# Substitutions at a nanobody interface with a bacterial dienelactone hydrolase domain-containing protein

The surface that the nanobody covers on its target, a bacterial dienelactone hydrolase domain-containing protein, consists of several loops and adjoining helices. It mixes methionine, leucine, alanine and tryptophan side chains with arginines and aspartates.

Target sequence: MHTQYLDYTDGDVTCHAYVAHEDTRGARRPCVLISHSWAGQSDAERAKAEEFARMGYVGIAIDVYGKGIRGSHSTDNSALMAPFMADRAMLRRRMLAAVETARALPMVDPGRIAAIGFCFGGLCVLDLARSGTTDVKGVVSIHGLFGPPRLGEQAPIAAKVLLLHGWDDPMAPPQDVLSISQELTAAKADWQLHAYGHAMHAFTHAGAAAPERGLLYNAGAARRAWTATRNFLEEVFA

Starting nanobody (VHH) sequence: DVQLQESGGGLVQAGGSLRLSCAASGSNGIFFSMGWWRQAPGKEREFVARIGFFGRIKLADSVKGRFTISIDSAENTLALQMNRLKPEDTAVYYCFALGDHEYWGQGTQVTVSS

Here is the predicted structure of the unmutated complex.
């Protein structure tokens, strides 16, 4: 397995990605971008990139916050995330910069790129799809937020969209689930929603243990979400 | 749309106390964090207090030991208890919530007389 860190830019901001792939023997491979939670790029996203590498993809743990800007899963990362929630246009540009970087890599097939994201990263990949880009074949939002970016008229969404949702997630209540479904329909997206009963926010994160705050790991829902993700990636890369 | 409404501002003598409240409407979900910022005349808006999604609290150094931030789960409201108020605490106090966007209240005036 080949692994490396890769710096890329969005305007004046340097971002620090982690790239993993097997020996391609000169062949270009499908690529999966992994957008981190509010904690920033961590060992979890880098390990997921390596899992995609073992599946024959190029796995890239991207960096939304910028090089050296990291929180942790045990801290309040609001100050790191807030600038992106205040400026969804900046978030869109940051995500598009990661896609352009991936398209330029010699081992990546630029016609077969997908993105997945967890929590905050789920919103990030939704915003990537909302940009109308044709450079991404599909996005998977995993226990993510759904709120629209409010950037004017919505372009048709070309990427296929998979939403993996914990039904008891207080960060995305049932009204938000209805709203995102209506939004994606109006945007002409090919979309799917999988709702997992009794699952809360962060249900794929093994360290999530604050049910009184609506965060709880759910091993069954996590297994189902991963199976759905693998099947979706096979579909969008076919 | 989310709307934040502050209440509880007013005029108080130095050494006194006030309790601010902030009610959120237009959302059935919870926020990543909620808090208070303030702006004195001729100054930039400054951080006062925050309570995060995991219940972690941060207070500005200038208010530690005097102010307490809390969420009233029965009323689903954010509160700021301000004790031992000083004239330099005079400002418009804004409620803030972080969700899919940044949300700000209209502000409530707190005036501390000597």

All structures and outcomes here are computed predictions, unverified by measurement. Residues are numbered sequentially along each chain, not by an antibody scheme. Substitutions are always in the binder, and each candidate is compared with the parent, the best design so far.

## 1. F53Y+L98T+E102L

As long as F53Y+L98T+E102L is included, the binder is predicted to underperform the parent. In the parent, F53 of CDR2 lies against target M171, R213 and L215. In CDR3, L98 covers target S78, M81, A82 and M85, and E102 meets target A86. Added hydroxyls may suit these largely nonpolar patches poorly, but the candidate cannot be placed reliably, and no single substitution can be blamed.

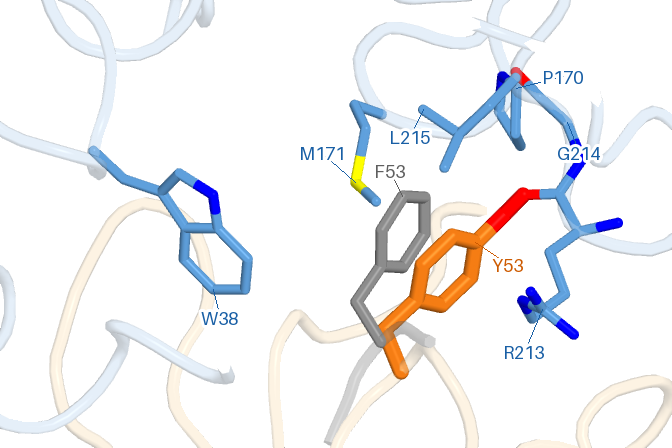
F53Y near target M171, R213 and L215, with the old side chain gray, the new one orange and target residues blue. Dashes in these pictures mark polar contacts in a single prediction; some don't hold up in repeat predictions, and the text doesn't count them.

## 2. R50F+L98R+D100E

If the binder undergoes R50F+L98R+D100E, its complex is expected to form less readily. The parent's R50 (CDR2) makes a salt bridge with target D76, and its D100 (CDR3) contacts target R88 and G147. Phenylalanine cannot keep that bridge, and arginine at 98 brings charge to a mostly hydrophobic helix face. Either could matter, although the candidate's binding geometry is uncertain. The starting design remains the parent.

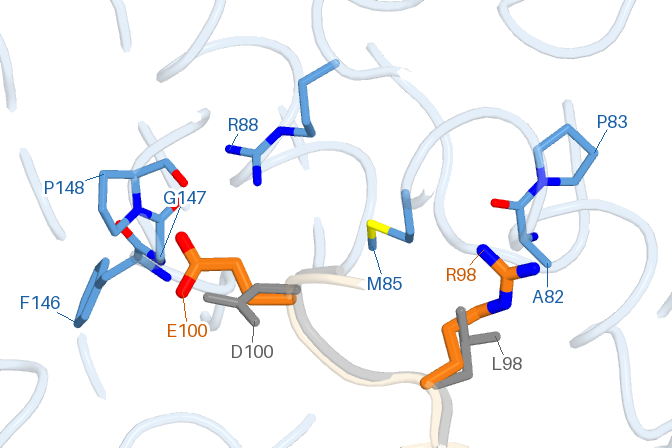
L98R+D100E laid onto the parent's pose, near target A82, M85, R88 and G147.

## 3. N28T+H101Y

For N28T+H101Y, the computed verdict is beneficial. In CDR3, Y101 keeps the histidine's hydrogen bond to the target P148 backbone, adds one to target R150 and reaches target G147. In CDR1, T28 only grazes target P173, where N28 rested. Binder D100 also gains contact with target L145 and comes near the like-charged target D176. The tyrosine's added contacts plausibly explain the gain, but neither substitution is tested alone. Both are carried forward.

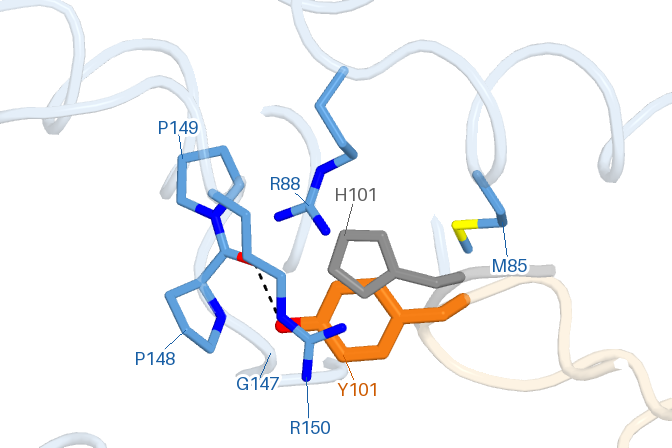
H101Y beside target G147, P148, P149 and R150.

## 4. E102L

Swapping in E102L yields a far stronger predicted binder. The CDR3 glutamate touches target A82 and A86, whereas leucine touches only the latter, so added contacts do not explain the result. A likely reason is that a carboxylate gives up hydration beside these alanines without finding a partner, a cost leucine avoids. This candidate becomes the parent.

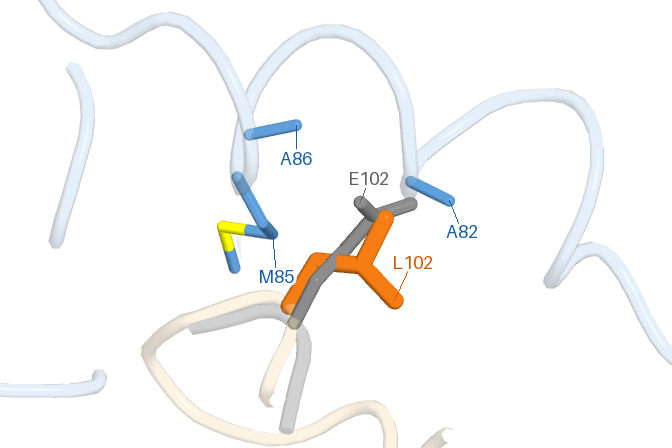
E102L beside target A82, M85 and A86.

## 5. D100E+Y101V

Here D100E+Y101V sharply lowers predicted binding. In the parent, these CDR3 residues hydrogen-bond to the backbone of target G147 and P148 and to target R150. Valine lacks the reach and hydroxyl of tyrosine, while glutamate lengthens an acid already close to target D176. Both explanations are tentative because the model finds no dependable placement. The parent is kept.

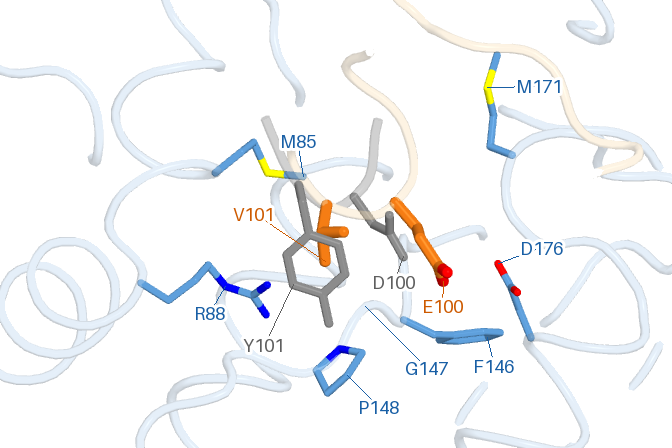
D100E+Y101V near target R88, G147, P148 and D176.

## 6. I30R+F53I+G55L

Carrying I30R+F53I+G55L, the modelled complex appears more stable than the parent's. In CDR1, R30 preserves the backbone hydrogen bond with target P170 and the packing against target P170 and M171. It adds a hydrogen bond to the target E212 backbone, despite lying near the positive target R213.

In CDR2, I53 gives up target W38 but retains target M171 and L215, and its backbone bonds to target R213. L55 leans on that same arginine, where glycine had no steady contact. Broader engagement of this region may underlie the joint gain, and all three substitutions are adopted.

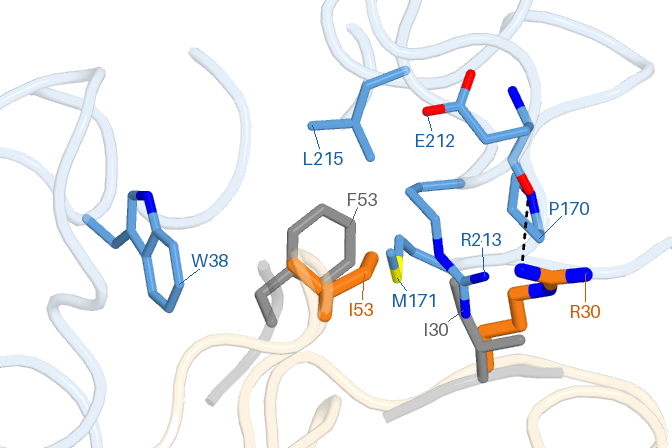
I30R+F53I among target P170, M171, E212, R213 and L215.

## 7. F54L+D100N

With F54L+D100N included, the binder is expected to outbind the parent. Binder position 54 shifts from target A210 and L215 to target R213. N100 loses contact with target L145 but keeps the hydrogen bonds to target R88 and G147, and it no longer holds a negative charge near target D176. That aspartate now bonds to binder T28. Relief of repulsion is a reasonable inference, though F54L may also contribute. Both pass into the parent.

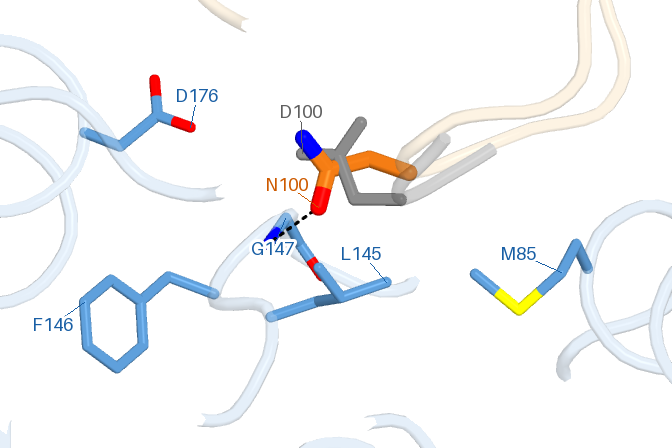
D100N near target L145, G147 and D176.

## 8. N100S

If the binder undergoes N100S, its complex is predicted to form about as readily. Serine preserves the hydrogen bonds to target R88 and G147, with less packing on the glycine. Elsewhere, binder T28 loses its bond to target D176, and binder R30 rearranges its contacts. A small, neutral, polar residue seems sufficient at 100. The parent keeps its asparagine.

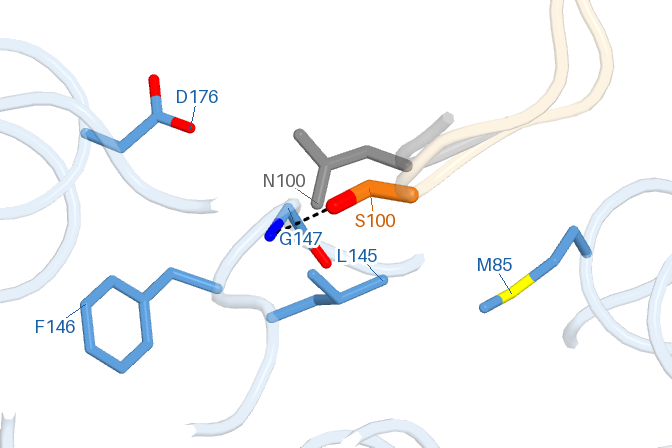
N100S near target F146, G147 and D176.

## 9. G99D+Y101L

The prediction for G99D+Y101L is detrimental. Binder position 99, in CDR3, only skims target M85 and L145 as either residue. L101 still touches target R150 but loses both of the tyrosine's hydrogen bonds and its packing against target G147 and P148. Those losses, or the new acid beside nonpolar residues, could account for the decline. Neither substitution is kept.

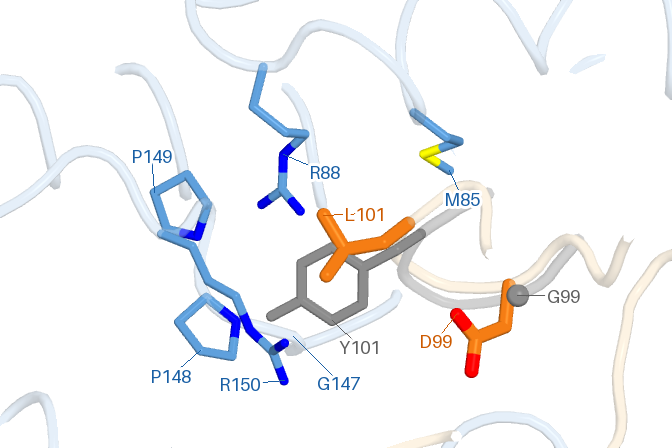
G99D+Y101L near target M85, G147, P148 and R150.

## 10. L102V

Swapping in L102V leaves predicted binding much like the parent's. Valine touches target A82 and A86, as glutamate did before candidate 4, yet performs like leucine. This suggests that nonpolar character matters more here than which alanines are reached. L102 stays.

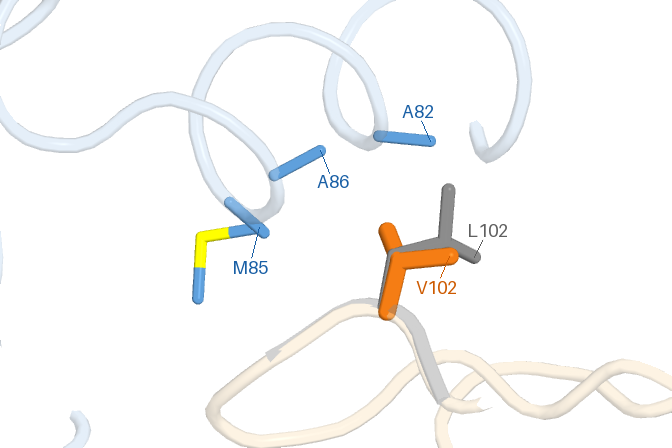
L102V beside target A82, M85 and A86.

## 11. T28S

Here T28S keeps computed binding steady. Threonine lies against target Q175 and hydrogen-bonds to target D176, whereas serine merely brushes target P173. As in candidate 8, the hydrogen bond disappears without evident cost, so it probably contributes little. The parent retains T28.

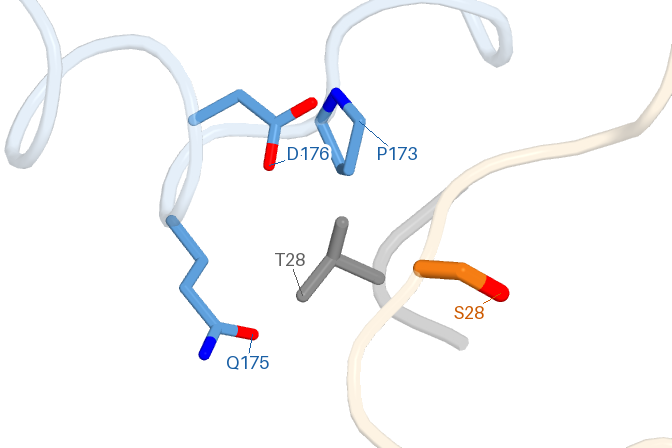
T28S near target P173, Q175 and D176.

## 12. L55G+L102E

Carrying L55G+L102E, the modelled complex appears less stable than the parent's. Both substitutions restore starting residues. G55 nearly loses contact with target R213, and E102 returns a charge to the surface of target A86. Candidate 4 makes the glutamate a likely contributor, while the glycine's share is unresolved. Both leucines stay.

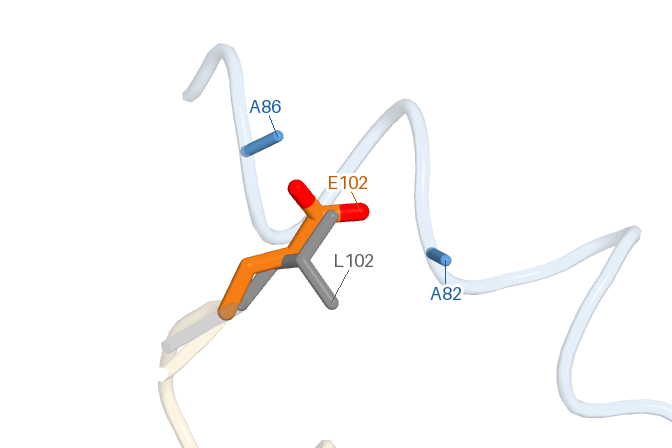
L102E beside target A82 and A86.

## 13. L98Q

As long as L98Q is present, the binder is predicted to fall short of the parent. Glutamine gains a hydrogen bond to the target S78 backbone but loses the leucine's contacts with target M81 and M85. The backbone bond from binder N100 to target R88 also disappears. The new polar contact apparently cannot replace hydrophobic cover of the methionines, and L98 is retained.

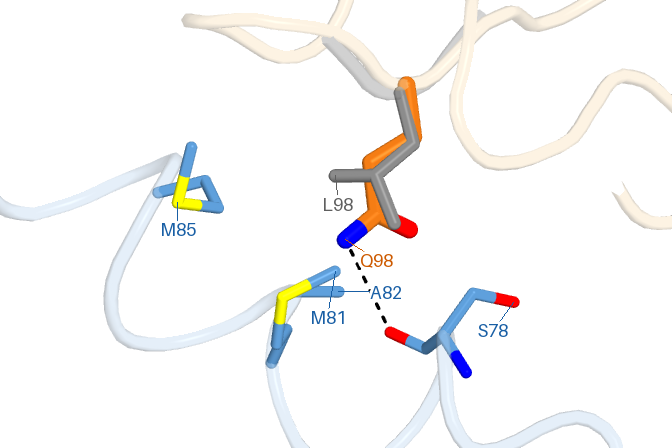
L98Q against target S78, M81, A82 and M85.

## 14. F32R+S33T

If the binder undergoes F32R+S33T, its complex is expected to form far less readily. F32, in CDR1, fills a hydrophobic pocket of target W38, M81, C119, L145 and M171. Arginine bonds to target H201 but no longer reaches target C119 or L145. T33 touches target S78 without the serine's hydrogen bond, and binder framework E75 loses its salt bridge with target R213. Burying a charge is a plausible cause, though it is not separated from S33T. The parent is unchanged.

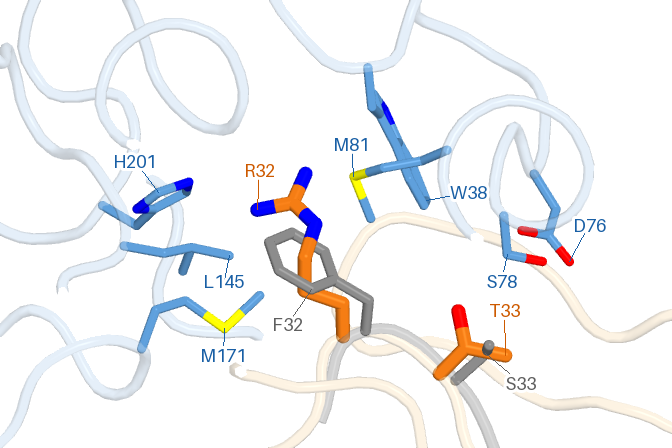
F32R+S33T among target W38, S78, M81, L145, M171 and H201.

## 15. R30T+F31D

For R30T+F31D, the computed verdict is strongly detrimental. In CDR1, T30 keeps its contacts with target P170 but loses target M171 and the arginine's hydrogen bond to the target R213 backbone. Binder L54 also leaves that target arginine. Position 31 hardly meets target M171 in either form, so direct contacts say little about F31D, which might instead disturb the binder's loop. Neither substitution is adopted.

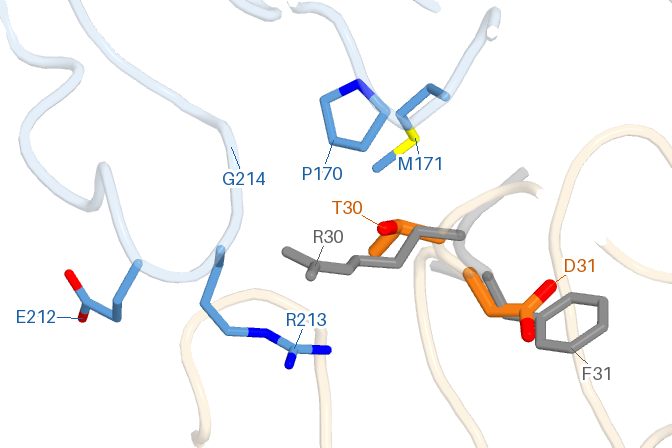
R30T+F31D near target P170, M171, E212 and R213.

## Final design and target preferences

The best design is candidate 7, which carries N28T+I30R+F53I+F54L+G55L+D100N+H101Y+E102L. It is predicted to bind far better than the starting nanobody, and its interface is modelled with confidence.

Final sequence: DVQLQESGGGLVQAGGSLRLSCAASGSTGRFFSMGWWRQAPGKEREFVARIGILLRIKLADSVKGRFTISIDSAENTLALQMNRLKPEDTAVYYCFALGNYLYWGQGTQVTVSS

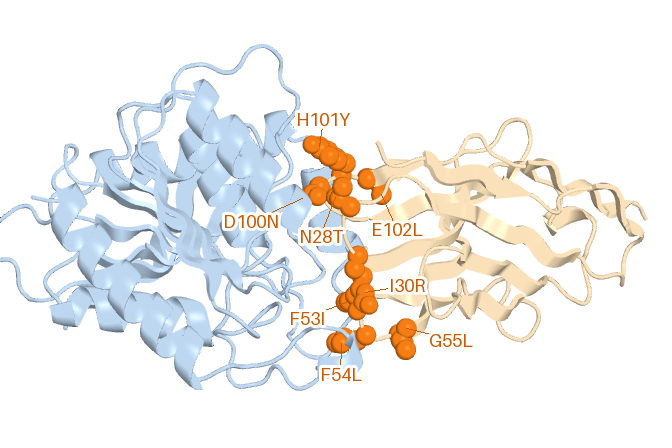
The whole final complex, with the target pale blue, the binder pale orange and side chains that differ from the start as orange spheres.

The predictions favor a hydrophobic center, with binder F32 in the pocket beside target W38, L98 over target M81 and M85, and leucine or valine at 102 against target A86. Along the target loop from G147 to R150, they favor neutral asparagine or serine at binder position 100 and tyrosine at 101. Binder R30, I53, L54 and L55 suit the region around target M171 and R213, though each is tested only alongside other substitutions. Position 28 accepts threonine or serine.

The favored design also keeps the hydrogen bond from binder S33 to target S78, and salt bridges from binder D1, R50 and E75 to target R150, D76 and R213, respectively. Their individual worth is untested.

Single substitutions argue most directly against glutamine at binder position 98 and glutamate at 102. Combined substitutions suggest also avoiding a charge at 32, acids at 31, 99 and 100, and aliphatic replacements for Y101.